# Designing a minibinder against DNA-3-methyladenine glycosylase I

DNA-3-methyladenine glycosylase I is a repair enzyme that removes alkylated bases from DNA. The target here comes from Chloroflexota, and its sequence may represent one domain of the protein.

Target sequence: MDNHHHKTADEYLEMMSKAVFQAGMSRKVVESKWADTREAFSYFNTSFVSQMTEDDLDTLSNDKRVIRNRPKLDGIVHNARVIIDLISEFGSFELYLRSKTNFPSLVRDLRERFKFLGPQSAYFFLQSVGEEVPDHKSWTKSQM

Starting binder, 80 residues: ESDLSDEELFFAFQEYFNEALPEDIDDEAIKAAAENGDSDAYSTLELKEFFREQGIDVNSPRGRKRFDRIRRIYKRMYNN

Modelled complex:
Amino acid sequence: MDNHHHKTADEYLEMMSKAVFQAGMSRKVVESKWADTREAFSYFNTSFVSQMTEDDLDTLSNDKRVIRNRPKLDGIVHNARVIIDLISEFGSFELYLRSKTNFPSLVRDLRERFKFLGPQSAYFFLQSVGEEVPDHKSWTKSQM
Amino acid sequence: ESDLSDEELFFAFQEYFNEALPEDIDDEAIKAAAENGDSDAYSTLELKEFFREQGIDVNSPRGRKRFDRIRRIYKRMYNN
């Protein structure tokens, strides 16, 4: 029996952050840097990331282990804070994701709350964390 | 005229962009562009190279219009 393994806040943050970087960089490049990127973000510990300061971000934006896109680094910190808030409100991030009536409304809500998470990035994020997604070509066409 | 549709260009660019190898990436250029507030500058440079390889002249009125349209679609689809 394949019971659902509930994902932690850290796993959601990690997969969301990967989608954020893949939007502006080839998938191969992001994957090649990912082990080091995980280390640089303290393995995407949500509490740690959410508390990163301007000085921490200054340091990180000069760290060759990451893709040094300062707006996206700032966005990841924002996104960590949003994940924490949604978990507090809904009880879990999974419950938040399932609180929306359909896939377009879920994506619209993700786009409103999170930085750098457009219709394609949200699609790939949701797919990566095991949520059901529609046919990719159909989704892309509908959002163009 | 042998134009690809916007959908066809978008997917073709996605394939082209994702073929970049880690050693082909100019890490300092990414940092510099982002520090100037353009989080999409790298993909914009890649789109210009892609259009050149497709034989689409981004300096012509038609080519410029198509480039701007695909760049806008890409930005909307991936970023918010």

The site includes a loop, Ala23 to Ser26, and the helix that follows it, along with helices bearing Gln120 and Lys137 to Gln143. The binder approaches mainly through its first and fourth helices and the loop after helix 1.

Every structure and every effect on binding described here is a computational prediction, not a measurement. Each design modifies the best one so far, called the working design, and is compared with it.

## The C-terminus and helix 1

Checked in silico, lysine in place of Asn80 looks like a wash. At the binder's C-terminus, asparagine hydrogen-bonds to the backbone of target Arg111 and rests against Leu117, whereas lysine simply lies against Arg111. That terminal hydrogen bond appears dispensable. The starting binder remains the working design.

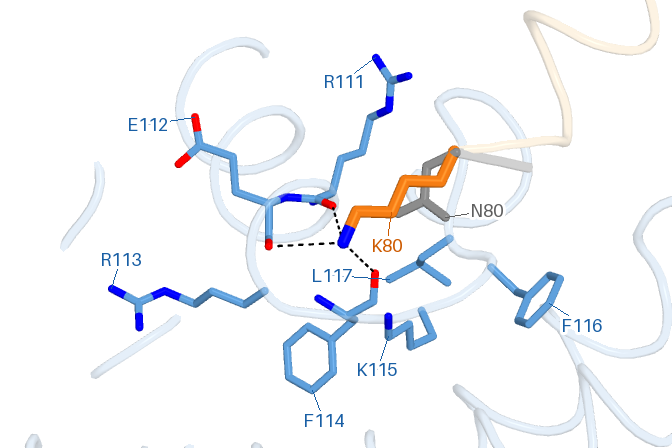
Lysine in place of Asn80 beside target Arg111 to Leu117, with the old side chain gray, the new one orange and target residues blue. Each close-up shows one of several predicted models, with close polar atoms joined by dashes; some don't hold up in repeat predictions, and the text doesn't count them.

With tyrosine in place of Phe11, the binder is expected to bind just as before. Either ring on helix 1 packs against target Lys137 and Thr140. The added hydroxyl finds no hydrogen-bond partner on the target, and phenylalanine stays.

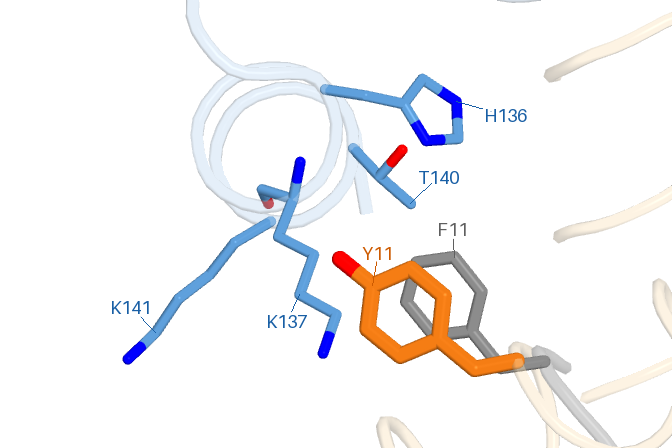
Tyrosine in place of Phe11, with target His136, Lys137, Thr140 and Lys141.

## Helices 1 and 3 and the target's Met25 loop

Predicted affinity with asparagine in place of Tyr42 turns out lower. Tyrosine reaches from helix 3 to target Met25, while the short, polar asparagine makes no lasting contact. The binder shifts, losing its Phe17 contact with target Gly24 and its Ala20 backbone bond to target Ser26. Tyr42, which is retained, may help seat the binder on this loop.

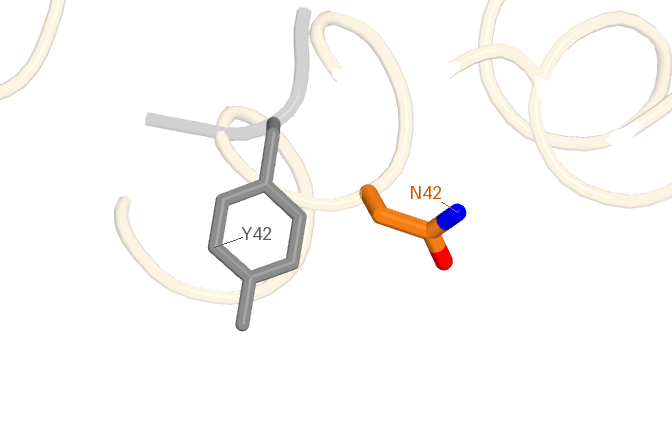
Asparagine in place of Tyr42, with the old binder overlaid on the new pose and no target residue near enough to draw.

Asparagine in place of Gln14 is neutral with respect to predicted affinity. Glutamine on helix 1 only grazes target Gln120, and the shorter amide falls out of steady contact. There is apparently little to lose, and the working design is unchanged.

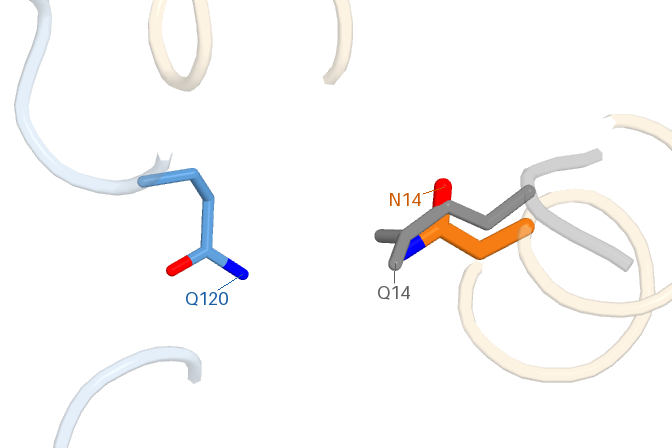
Asparagine in place of Gln14, near target Gln120.

As for leucine in place of Phe17 together with lysine in place of Tyr42, modelled binding is unaffected. The original rings cover target Gly24 and Met25. Leucine merely brushes target Ser26 and Arg27, and lysine just reaches Gly24, but binder Tyr74 gains packing and a hydrogen bond at Gly24, which may compensate. Neither ring is indispensable in this combination, though the pair is not adopted.

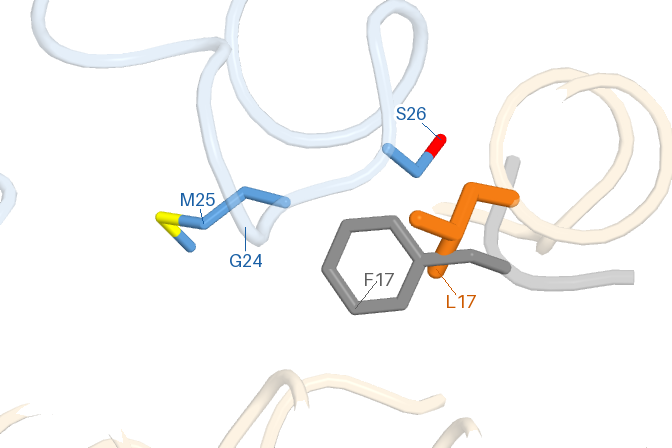
Leucine in place of Phe17, with target Gly24, Met25 and Ser26.

Evaluated in silico, leucine in place of Tyr42 looks like a downgrade. It packs on target Val29 instead of Met25, and the binder moves, with helix 1 losing contacts to target Gly24, Thr140 and Lys141. Hydrophobic character alone seems insufficient, so tyrosine stays.

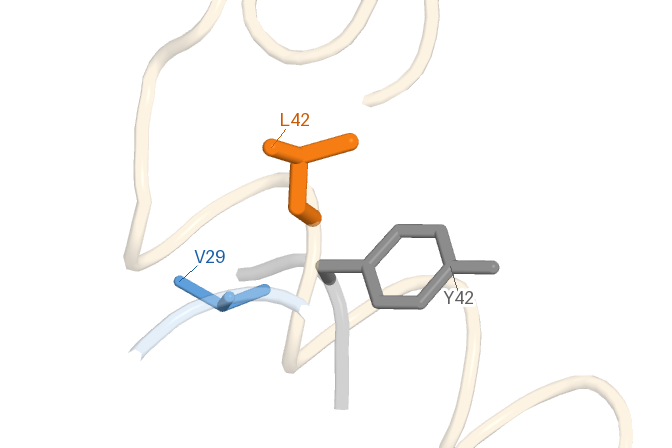
Leucine in place of Tyr42 near target Val29, with the old binder overlaid on the new pose.

With isoleucine in place of Asn18, the binder may well bind far less avidly, as the computation finds no reliable docked arrangement. Asparagine, near the end of helix 1, hydrogen-bonds to the backbone of target Arg27. Isoleucine's branched hydrocarbon cannot do so, which suggests that a polar anchor matters here. Asn18 is retained.

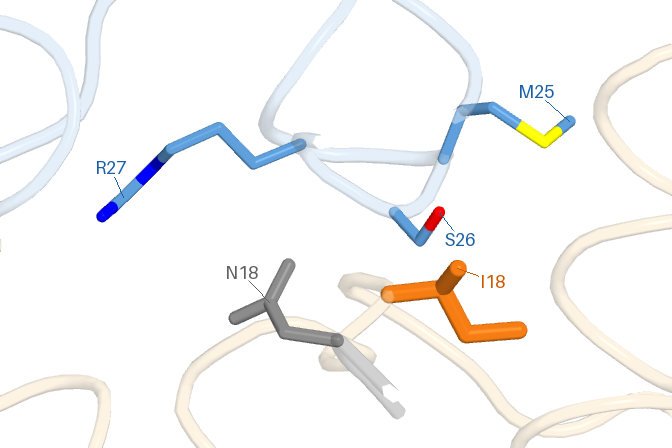
Isoleucine in place of Asn18, overlaid on the earlier pose beside target Met25, Ser26 and Arg27.

Computed affinity with alanine in place of Tyr42 comes out lower. The methyl group cannot reach target Met25, the binder shifts, and helix 1 loses the contacts it lost with leucine. Length may be the common thread: asparagine, leucine and alanine are all shorter than tyrosine or the lysine tolerated alongside Leu17. The working design stands.

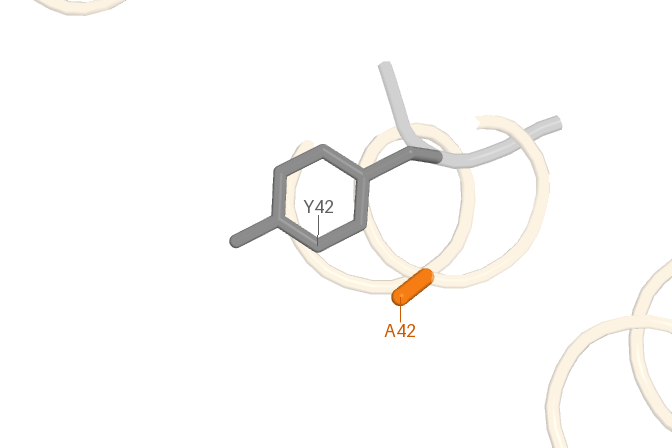
Alanine in place of Tyr42, with the old binder overlaid on the new pose and no target residue within drawing range.

## Around the target's Gln120

Substituting leucine in place of Met77 enhances predicted affinity. This helix 4 position keeps its backbone hydrogen bond with target Gln120 and its packing on Gln120 and Gln143, while giving up Thr140. Binder Phe11 gains target Met144, but other contacts disappear, so the contacts alone do not explain the gain. The less flexible leucine may cost less entropy to hold in place. Leu77 enters the working design.

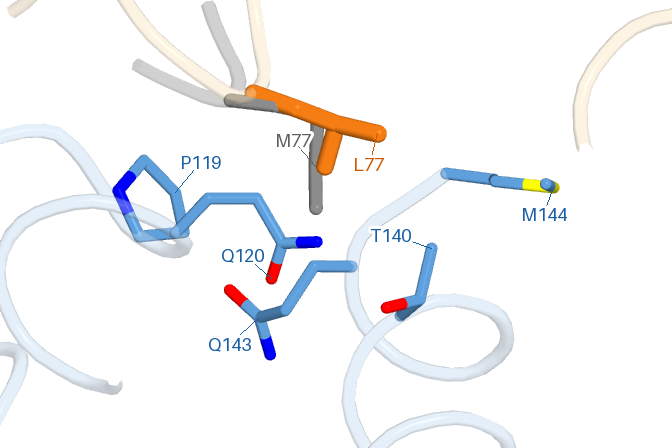
Leucine in place of Met77, among target Pro119, Gln120, Thr140, Gln143 and Met144.

On combining glutamate in place of Gln14 with valine in place of Ile73, predicted binding improves. Glutamine only skims target Gln120 and His136, whereas glutamate hydrogen-bonds to Gln120, a natural role for a carboxylate of this length. On helix 4, valine grazes target Met144 just as isoleucine does, and binder Tyr78 gains packing on target Phe124. The new hydrogen bond is a plausible cause, but neither substitution is tested alone. Both are carried forward.

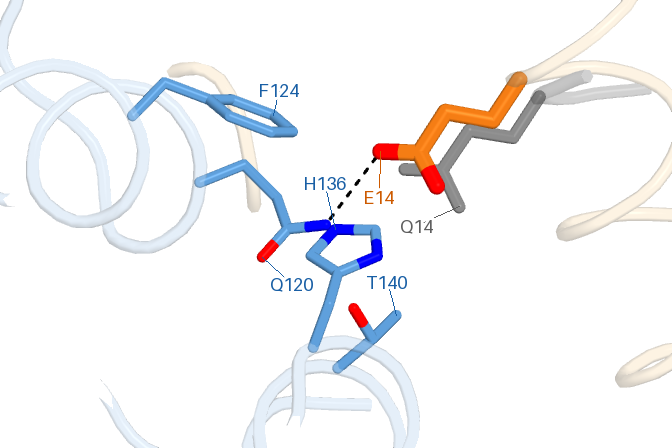
Glutamate in place of Gln14, with target Gln120, Phe124, His136 and Thr140.

## Facing the target's Ala23 to Val29

Checked in silico, tyrosine in place of Ile25 looks like a severe downgrade. Isoleucine, in the loop after helix 1, packs on target Val29, and with tyrosine no dependable complex emerges. The large ring may not fit the space, or may reshape the binder's loop. Isoleucine is kept.

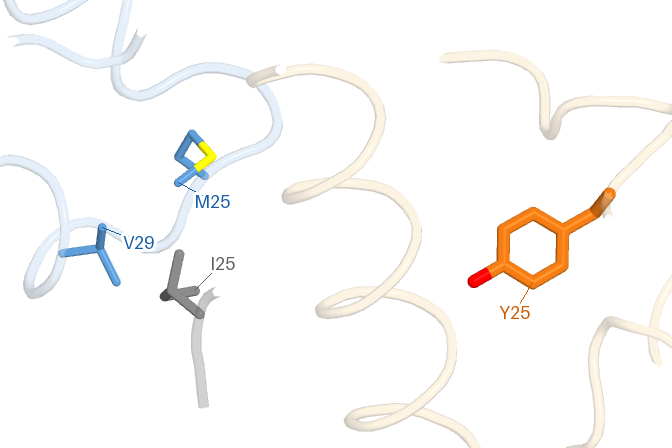
Tyrosine in place of Ile25, overlaid on the earlier pose near target Met25 and Val29.

With leucine in place of Tyr74, the binder is predicted to bind about as well as before. Tyrosine on helix 4 packs on target Gly24 and hydrogen-bonds to its backbone, and leucine does neither. Gains elsewhere, including a salt bridge from binder Glu7 to target Lys141, may offset the loss. The working design keeps Tyr74.

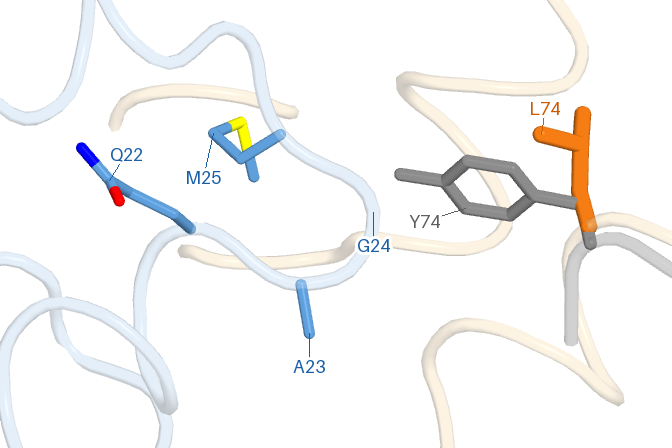
Leucine in place of Tyr74, beside target Gln22 to Met25.

Predicted affinity with methionine in place of Ile25 turns out far lower. Again a residue that packs on target Val29 is replaced, and again the binder cannot be placed with confidence. Since methionine is hydrophobic and similar in volume, bulk alone is an unlikely explanation. Isoleucine's compact, branched shape may brace the loop, and it stays.

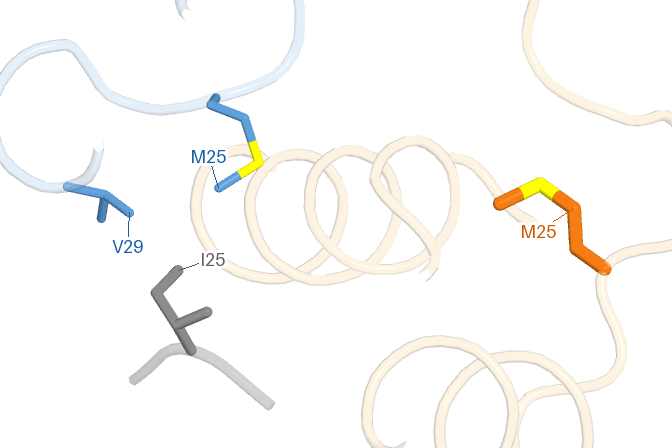
Methionine in place of Ile25, overlaid on the earlier pose with target Met25 and Val29.

The double substitution of glutamate in place of Asn18 and isoleucine in place of Tyr42 greatly reduces predicted affinity. Glutamate keeps asparagine's packing on target Arg27 and adds a salt bridge to it, while isoleucine still touches target Met25. These contacts do not account for the drop, and neither change can be singled out. A new salt bridge is no guarantee of a better design, and the pair is dropped.

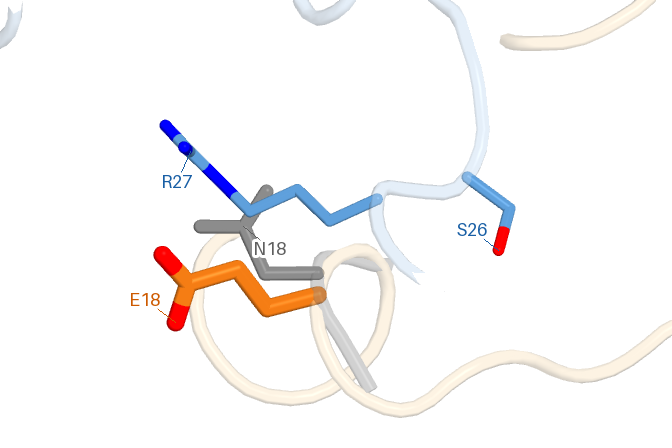
Glutamate in place of Asn18, with target Ser26 and Arg27.

In the case of glutamine in place of Phe17, modelled binding improves. The ring's packing on target Gly24 and Met25 gives way to hydrogen bonds from the backbone of residue 17 to target Ser26 and the Arg27 backbone. Binder Pro22, Tyr42 and Ser43 gain contacts with target Lys28, Ser26 and Gly24, respectively. Because the new bonds use the main chain, the slimmer, polar side chain probably helps indirectly, letting helix 1 settle against the loop. Gln17 joins the working design.

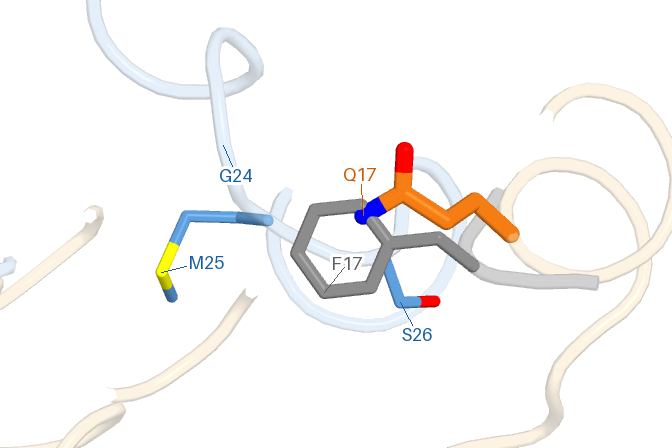
Glutamine in place of Phe17, beside target Gly24, Met25 and Ser26.

Assessed in silico, tyrosine in place of Gln17 with valine in place of Tyr78 looks like a major downgrade. Tyr17 packs on target Gly24 and Met25 and hydrogen-bonds to their backbone, but forfeits the bonds to Ser26 and Arg27. On helix 4, Val78 keeps target Ala23 and Gln120 and gains backbone bonds to Gly118 and Ser121, yet loses Phe124. Either loss could matter, and new salt bridges elsewhere do not make up the difference. Neither substitution is kept.

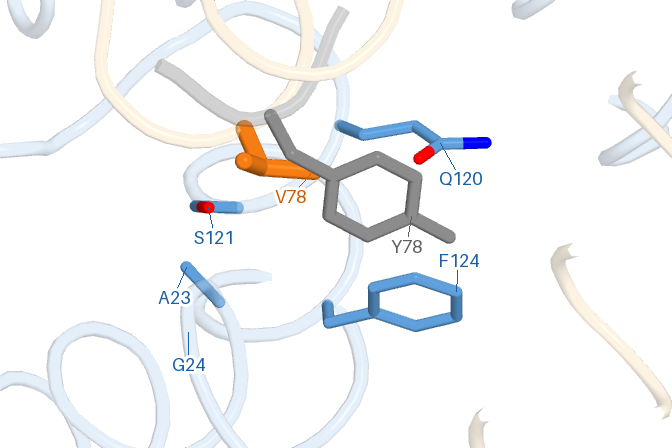
Valine in place of Tyr78, with target Ala23, Gly24, Gln120, Ser121 and Phe124.

With isoleucine in place of Ala20, the binder is expected to bind much less avidly. This loop residue keeps its backbone hydrogen bond to target Ser26 and adds packing there. However, binder Phe11, Gly37 and Ser39 lose contacts with target Lys141, Asn69 and Gly24, respectively. Extra bulk at such a close approach may disturb the wider fit, and alanine remains.

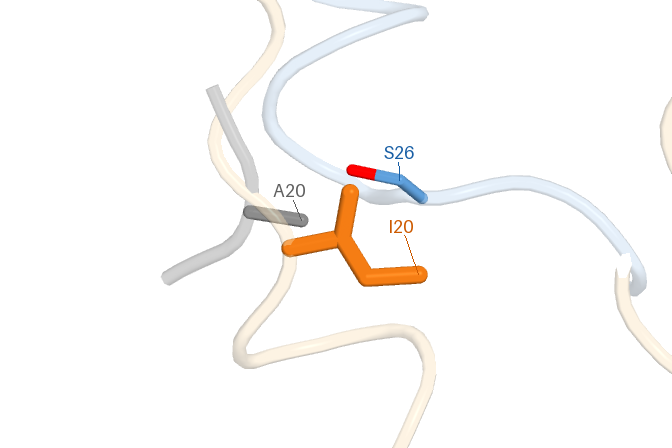
Isoleucine in place of Ala20, next to target Ser26.

## Along helix 1

Computed affinity with leucine in place of Phe11 and lysine in place of Glu19 turns out essentially unchanged. Leucine keeps the packing on target Lys137 and Thr140, though not Lys141, so an aromatic ring seems optional. Residue 19 only skims target Lys28 with either charge. The pair is not carried forward.

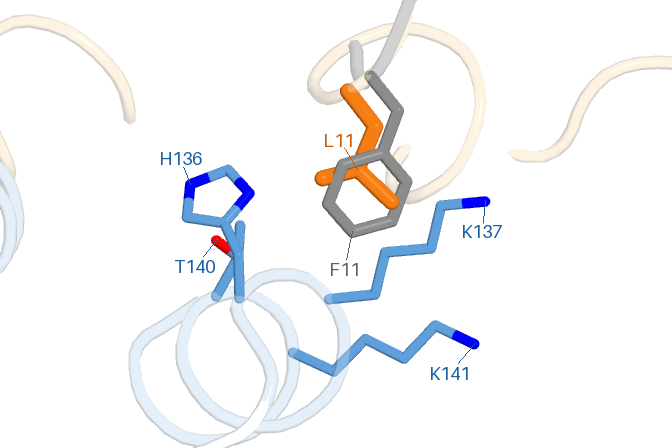
Leucine in place of Phe11, with target His136, Lys137, Thr140 and Lys141.

On its own, lysine in place of Glu19 is also neutral with respect to predicted affinity. Contact with target Lys28 remains marginal, which probably explains the tolerance of a reversed charge. Target Ser26 loses its bond to the binder's Ala20 backbone but gains bonds to binder Tyr42 and Glu46. Glu19 stays.

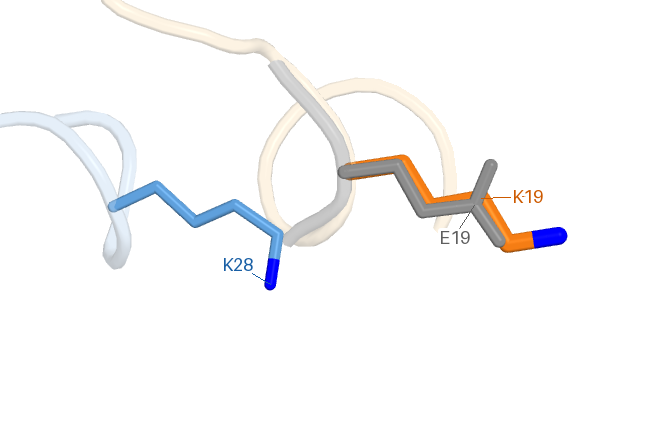
Lysine in place of Glu19, near target Lys28.

## The complete interface

The best design carries Glu14, Gln17, Val73 and Leu77. It is predicted to bind far better than the starting binder, and its interface is modelled with confidence.

Final binder: ESDLSDEELFFAFEEYQNEALPEDIDDEAIKAAAENGDSDAYSTLELKEFFREQGIDVNSPRGRKRFDRIRRVYKRLYNN

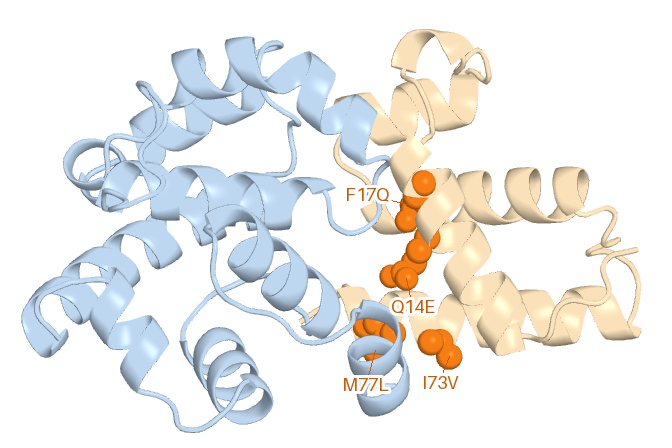
The final complex, with the target pale blue, the binder pale orange and side chains that differ from the start as orange spheres.

At the target's Gly24 to Arg27, the predictions favor a close, hydrogen-bonded fit: glutamine at binder position 17, a small neutral amide at 18 and a small side chain at 20. Position 42 is best served by tyrosine reaching to target Met25. Position 25 favors isoleucine, perhaps for the shape of the binder's loop, since it has no steady target contact in the final model.

Around target Gln120, the predictions favor leucine at binder position 77 and hydrogen-bonding glutamate at 14, the latter supported only together with Val73. Binder Tyr78 spans target Ala23, Gln120 and Phe124, while Glu7, Phe10 and Phe11 cover the surface from target Lys137 to Met144. Position 11 accepts aromatic or leucine packing, and positions 19, 74 and 80 tolerate the changes tried.

The predictions argue against isoleucine at 18 or 20, tyrosine or methionine at 25, and shorter side chains at 42. They also disfavor Glu18 paired with Ile42 and Tyr17 paired with Val78, even though both pairs add contacts that look attractive locally.